Side-chain substitutions at the interface of a minibinder with a SpoVT-AbrB domain-containing protein

The target is a SpoVT-AbrB domain-containing protein from Betaproteobacteria, or possibly one domain of it: MATLASLKLVAAKKPTNQPPVVQRRNKLSSKVFEQIQLAHAQSRGESYAPTKNKTVTSTGGERVVVTVPKRIKPWWFVAENGKCCIAIRYGAKVIELAKGKTAIEVANPDALIEALEAVNVAVLAGELDSQIEAVSGQLRSGFLK

The starting design is a 63-residue minibinder: YGEYEDYFEDLFKDLMDEVGLPGYEEMFERFMRWVENNRVSAQDLEENFFDYFLRFMRWFRRQ

In silico complex, binder last:
Amino acid sequence: MATLASLKLVAAKKPTNQPPVVQRRNKLSSKVFEQIQLAHAQSRGESYAPTKNKTVTSTGGERVVVTVPKRIKPWWFVAENGKCCIAIRYGAKVIELAKGKTAIEVANPDALIEALEAVNVAVLAGELDSQIEAVSGQLRSGFLK
Amino acid sequence: YGEYEDYFEDLFKDLMDEVGLPGYEEMFERFMRWVENNRVSAQDLEENFFDYFLRFMRWFRRQ
């Protein structure tokens, strides 16, 4: 640990060959992470303004990579009872977390972040695999018709 | 184009990737024209994006 100079530093990445179920967990987890960042920024009165690269066609027809703001919409809302609720989304569809349960109710904004972190742990542990597969299966089935 | 088009494009990309189809950029342009032609509001599109994606793809296959 004393020095990195004795090591060969490279930009290599481990090749991805993960099963689709794990790929879907990771896809959802990355979205939950974005929501956690957004919630942290909100709690501090700050903006969370990540960027992304987008390939666009210039006026001359050439493909150009530009950096644009990533628009992240919060998953939480104030329900009719005045409580903060969180809807977990996969592929633009709200996941049914349990039978008839489409949201997590939290007591206050501080509990919002804790709930999102618990969801991320549950996602990575595979607790939402069947709910994710239901959405993905609906998409594939509906598309092939 | 609406200032939230990038949000809808990200949703469209995610759905195209899930079904394993390439060429989402051209398809997204066609999708947004189809949405406009059907007079779908931005709020309705946002709330029902999954359903509109499926309707569009079925419509496109029949053309």

The site on the target combines basic residues, including Arg24, Lys27, Lys52, Lys54 and Lys73, with a largely nonpolar surface formed by the loop around Ala92 and the helix bearing Leu139 and Phe143. The binder meets it mainly through its first and third helices. All structures and outcomes here are computed rather than measured, and real binding may differ. Each mutant is compared with the template, the best design up to that point, and a substitution is carried forward only if it improves predicted binding.

Glu46Gln alters a third-helix residue that lies against target Lys73 and forms a salt bridge with it. Relative to the template, predicted binding is unchanged. The glutamine stays against the lysine and hydrogen bonds to it, which suggests that a neutral polar partner is enough.

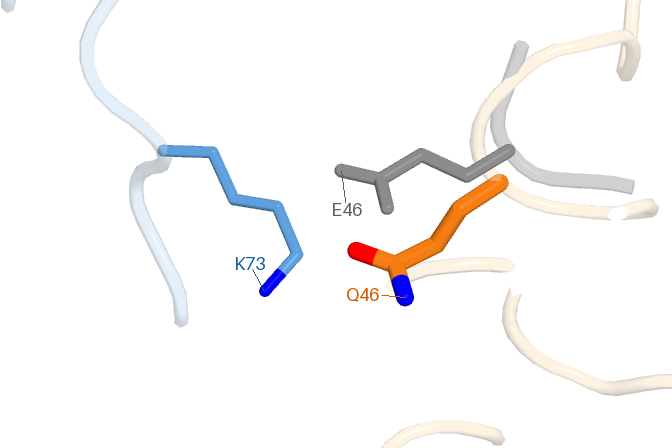
Glu46Gln beside target Lys73, with the old side chain in gray, the new one in orange and the target in blue. These views use one predicted model apiece and draw its polar contacts as dashes; the text goes by what most predictions agree on, which may be fewer bonds.

Glu3Gly removes the side chain of a loop residue that makes a backbone hydrogen bond with target Arg71. If this change is made, the binder is expected to bind better, and Gly3 joins the template. The hydrogen bond persists, so the contacts do not explain the gain, although glycine may let the loop adopt a more comfortable conformation.

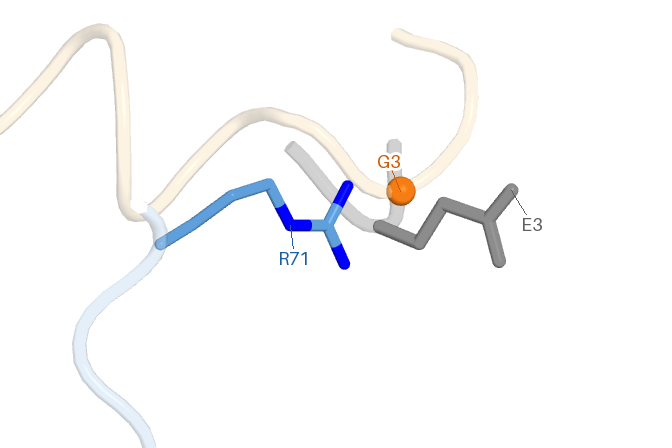
Glu3Gly beside target Arg71.

Glu18Trp replaces a first-helix glutamate that forms salt bridges with target Arg24 and Lys27, hydrogen bonds to Tyr90 and Ser136, and touches Leu139. The predicted effect on binding is unfavorable. Tryptophan keeps a hydrogen bond to Ser136 and reaches target Ile132 and Val135, but the added packing apparently cannot make up for the lost salt bridges.

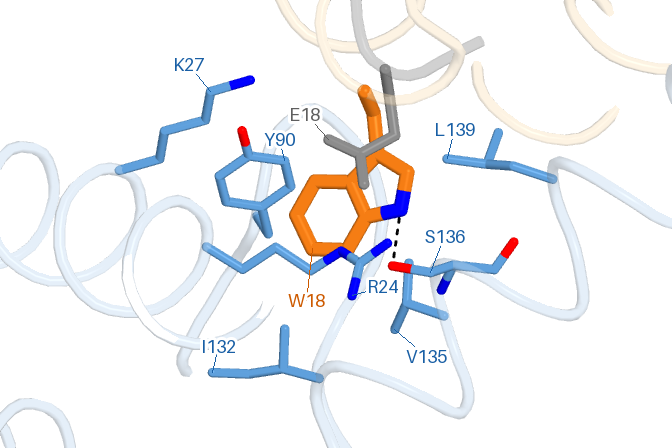
Glu18Trp among target Arg24, Lys27, Tyr90, Ile132, Val135, Ser136 and Leu139.

Glu9Leu changes a first-helix residue paired with target Lys54. Set against the template, its modelled affinity comes out even. Leucine finds no lasting contact with the target, so this salt bridge seems to contribute little.

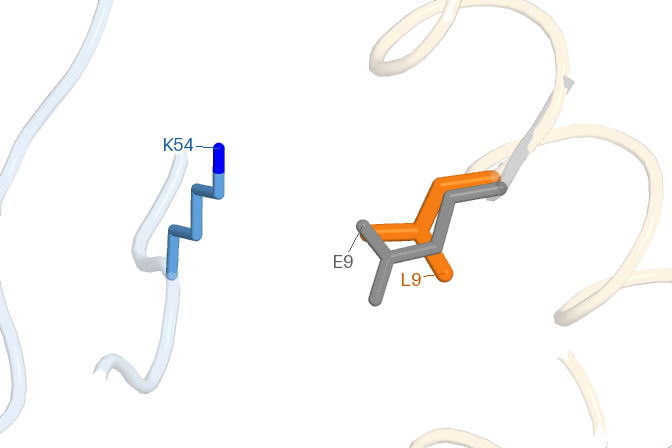
Glu9Leu near target Lys54.

Phe50Gln replaces a third-helix ring that rests on target Lys93, Gln138 and Leu139. With this substitution, predicted affinity rises sharply, and Gln50 is carried forward. Glutamine still touches Lys93 and Leu139 but leaves Gln138, while binder Asp17 gains a salt bridge to target Lys27. A slimmer, polar side chain may fit better beside the lysine and allow the helices to settle.

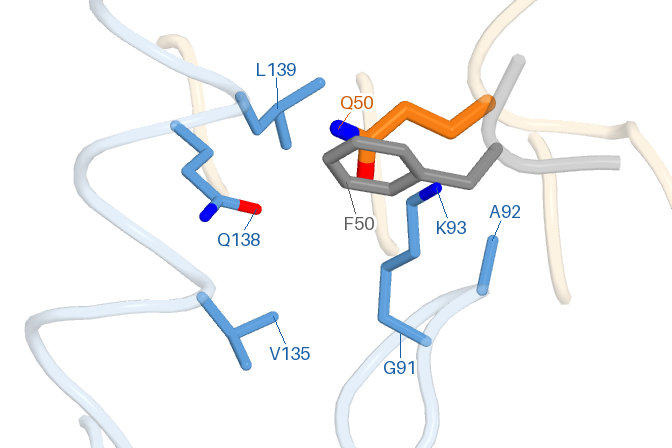
Phe50Gln with target Lys93, Gln138, Leu139 and their neighbors.

Phe53Leu, one helical turn further on, changes a residue in contact with target Leu139. Relative to the template, predicted binding deteriorates greatly. The leucine meets target Phe143 instead, as do binder Leu15 and Met16, while binder Val19 loses Leu139 and Gln50 loses target Lys93. This rearrangement suggests that the ring helps hold the nonpolar surfaces in register.

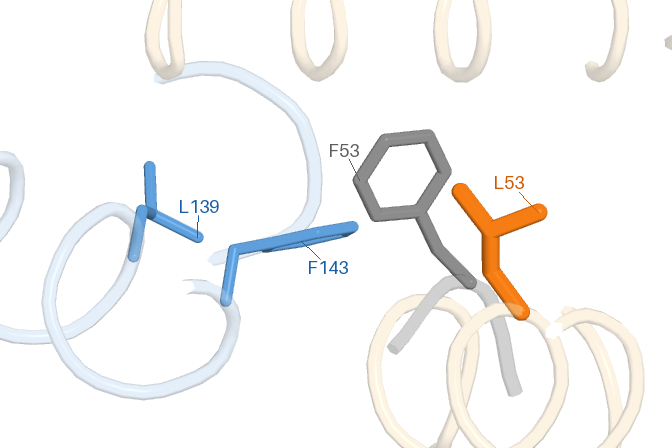
Phe53Leu with target Leu139 and Phe143.

Glu46Asp shortens the acid that lies along target Lys73 and pairs with its charge. If it is made, the binder is expected to bind equally well. Aspartate keeps the salt bridge without the packing, so the extra length appears unnecessary.

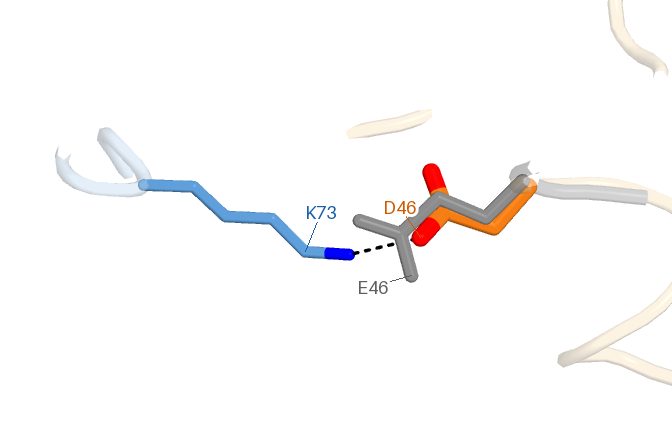
Glu46Asp beside target Lys73.

Asp6Gln alters a first-helix residue that, in the current template, only grazes target Lys52 and Pro69. The computed effect on binding is neutral. Glutamine reaches target Val68 and Arg71, but these contacts seem to add little, and Asp6 stays.

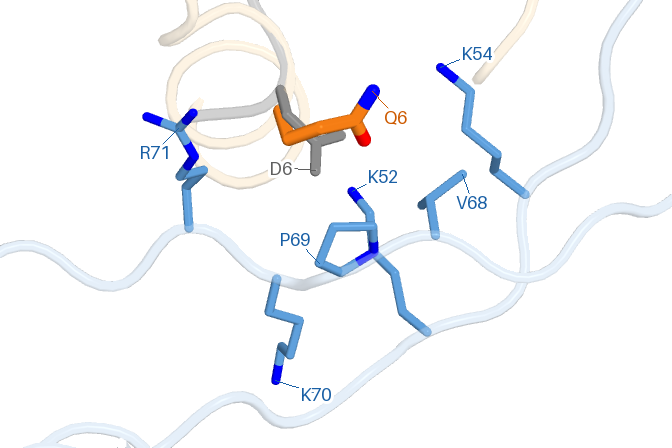
Asp6Gln near target Lys52, Val68, Pro69 and Arg71.

Val19Leu enlarges a first-helix side chain that sits against target Leu139, Arg140 and Phe143. The predicted affinity of this mutant comes out ahead, and Leu19 enters the template. Leucine touches the same residues and probably fills the space between them more completely. The gain comes even though binder Asp17 loses its salt bridge to target Lys27.

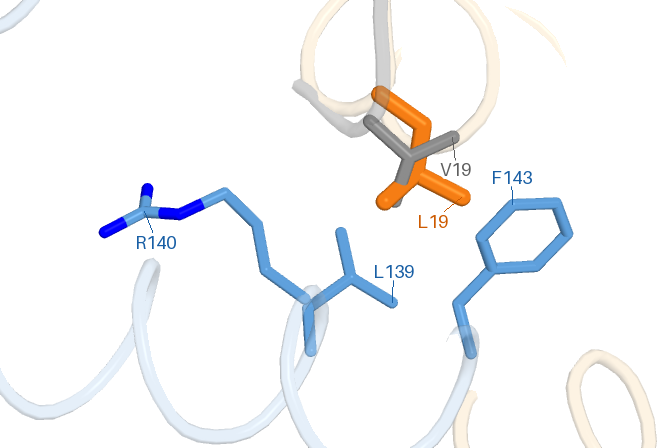
Val19Leu against target Leu139, Arg140 and Phe143.

Glu9Gln removes the charge that pairs with target Lys54 while preserving the size of the side chain. With it, modelled affinity stays where it was. Glutamine only brushes target Lys52 and Lys54, but binder Asp6 takes up the bridge to Lys54, and binder Glu25 and Glu29 reach target Thr55 and Arg63, respectively. These contacts may compensate, although the leucine mutant already suggests that the charge is dispensable.

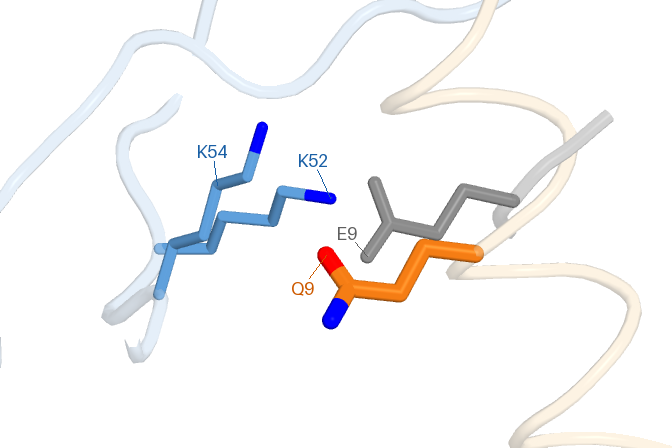
Glu9Gln near target Lys52 and Lys54.

Glu18Asn puts a shorter, neutral residue in place of the glutamate bonded to target Arg24, Lys27, Tyr90 and Ser136. Predicted binding deteriorates severely relative to the template. Asparagine retains only the contact with target Leu139, and binder Asp14 loses its backbone hydrogen bond with Lys27. Polarity alone seems insufficient without the reach and charge of glutamate.

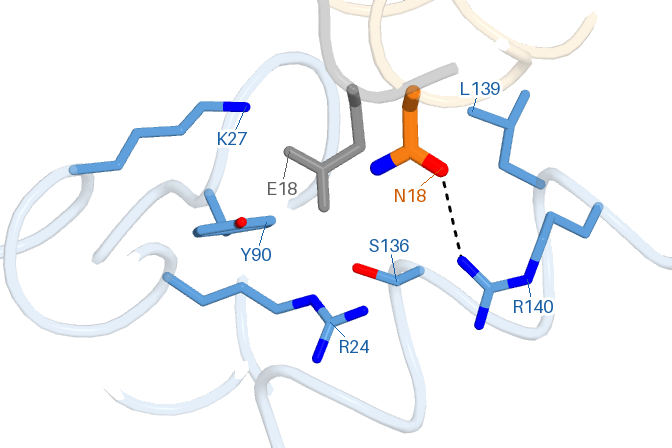
Glu18Asn among target Arg24, Lys27, Tyr90, Ser136 and Leu139.

Arg61Lys changes a residue near the end of the third helix that leans on target Phe143 and hydrogen bonds to its backbone. If this exchange is made, the binder is predicted to bind just as well. Lysine reproduces both interactions, so either long, basic side chain appears to serve, and the template keeps arginine.

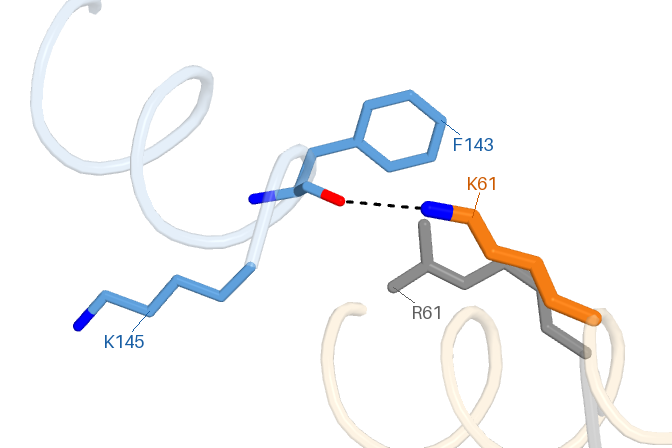
Arg61Lys with target Phe143 and Lys145.

Glu46Asp is now made in the template containing Leu19, where the glutamate still rests on target Lys73 in a salt bridge. The predicted effect is again neutral. As before, aspartate preserves the charge pair and gives up the packing, consistent with a tolerant position.

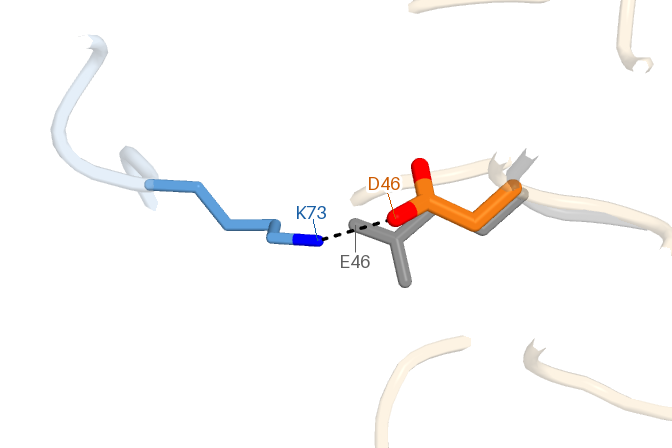
Glu46Asp with target Lys73.

Gln50Trp places a large aromatic group where glutamine touches target Lys93 and Leu139. Set against the template, its computed affinity comes out far behind. Tryptophan keeps those contacts and adds target Val135 and Gln138. Both aromatic residues tried here reach Gln138 and fare much worse than glutamine, so their bulk may keep the binder from seating properly.

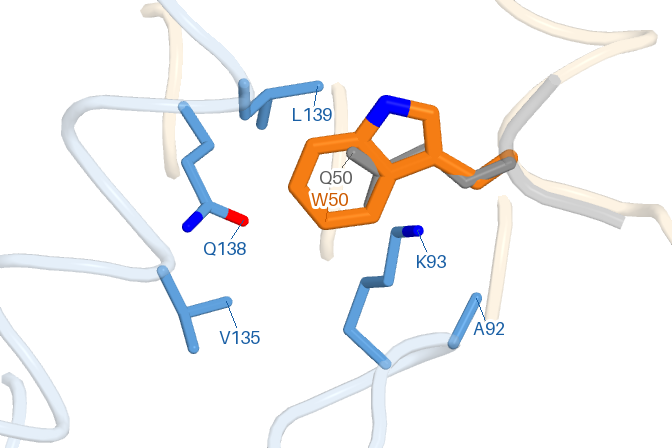
Gln50Trp among target Ala92, Lys93, Val135, Gln138 and Leu139.

Glu18Phe substitutes a nonpolar ring for the carboxylate that engages target Arg24, Lys27, Tyr90 and Ser136. With it, predicted affinity falls steeply. The ring lies against target Ser136 and Leu139 but makes none of the polar bonds. Every replacement tried here loses the salt bridges, and the milder penalty for tryptophan, on an earlier template, may reflect its broader packing and surviving hydrogen bond.

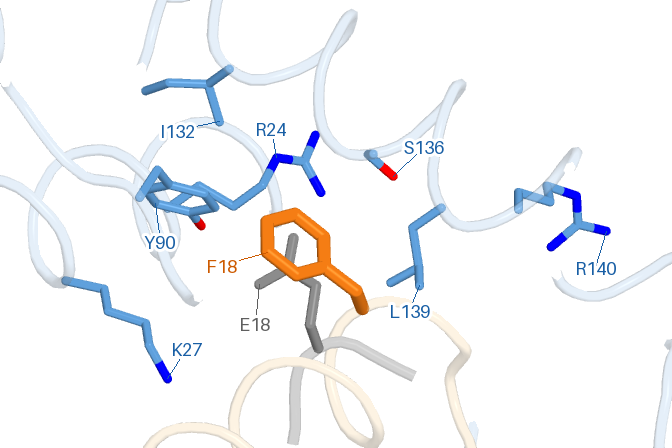
Glu18Phe among target Arg24, Lys27, Tyr90, Ser136 and Leu139.

Tyr7Arg replaces a first-helix ring that rests against target Lys73. Relative to the template, modelled binding persists unchanged. Arginine contacts target Arg71 and Lys73, while binder Tyr4 loses touch with Lys73. The new positive charge sits close to that of the lysine yet appears to be tolerated.

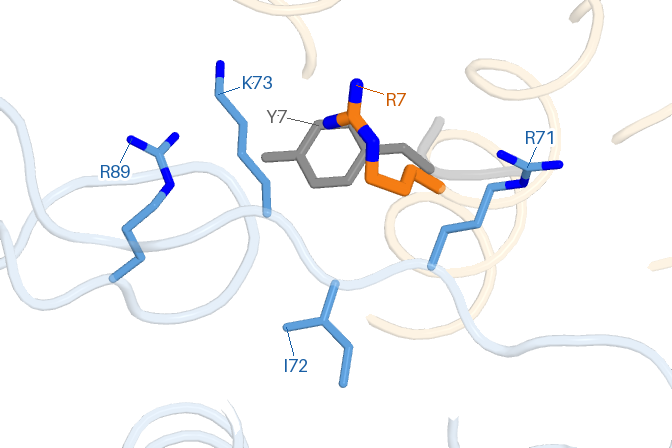
Tyr7Arg near target Arg71, Ile72, Lys73 and Arg89.

Tyr7Lys exchanges the same ring, next to target Lys73, for a flexible chain ending in an amine. If it is made, the binder is expected to bind equally well. Binder positions 4 and 7 both cease to pack against Lys73, and like charges again lie close, while binder Asp6 gains a salt bridge to target Lys54. Together, the two mutants suggest that little depends on this tyrosine.

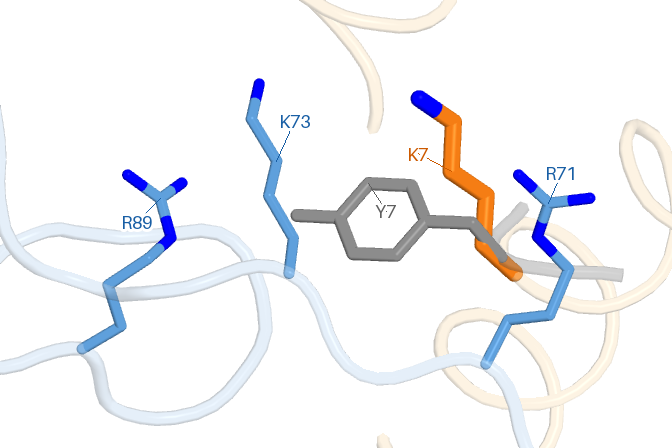
Tyr7Lys near target Arg71, Lys73 and Arg89.

The best design carries Glu3Gly, Val19Leu and Phe50Gln. Its interface is modelled with confidence, and it is predicted to bind far better than the starting design. Its sequence is: YGGYEDYFEDLFKDLMDELGLPGYEEMFERFMRWVENNRVSAQDLEENFQDYFLRFMRWFRRQ

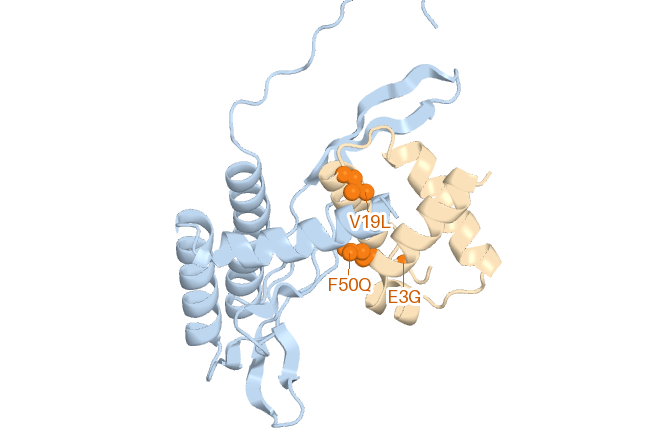
The final complex, with the target in pale blue, the binder in pale orange and the side chains that differ from the start as orange spheres.

Against this target, the predictions favor a binder with glutamate at position 18, where it can pair with target Arg24 and Lys27 and hydrogen bond to Tyr90 and Ser136. Beside it they favor a nonpolar cluster over target Leu139 and Phe143, with phenylalanine at binder position 53 and leucine in preference to valine at 19. Binder position 50 does best with glutamine among the residues tried, and position 3 prefers glycine to glutamate for reasons that remain unclear.

Binder positions 6, 7, 9, 46 and 61 accept the substitutions tested with little predicted change, even where a salt bridge is lost. The models argue against neutral replacements at 18, a reduction to leucine at 53 and aromatic bulk at 50, even when the new side chain touches more of the target.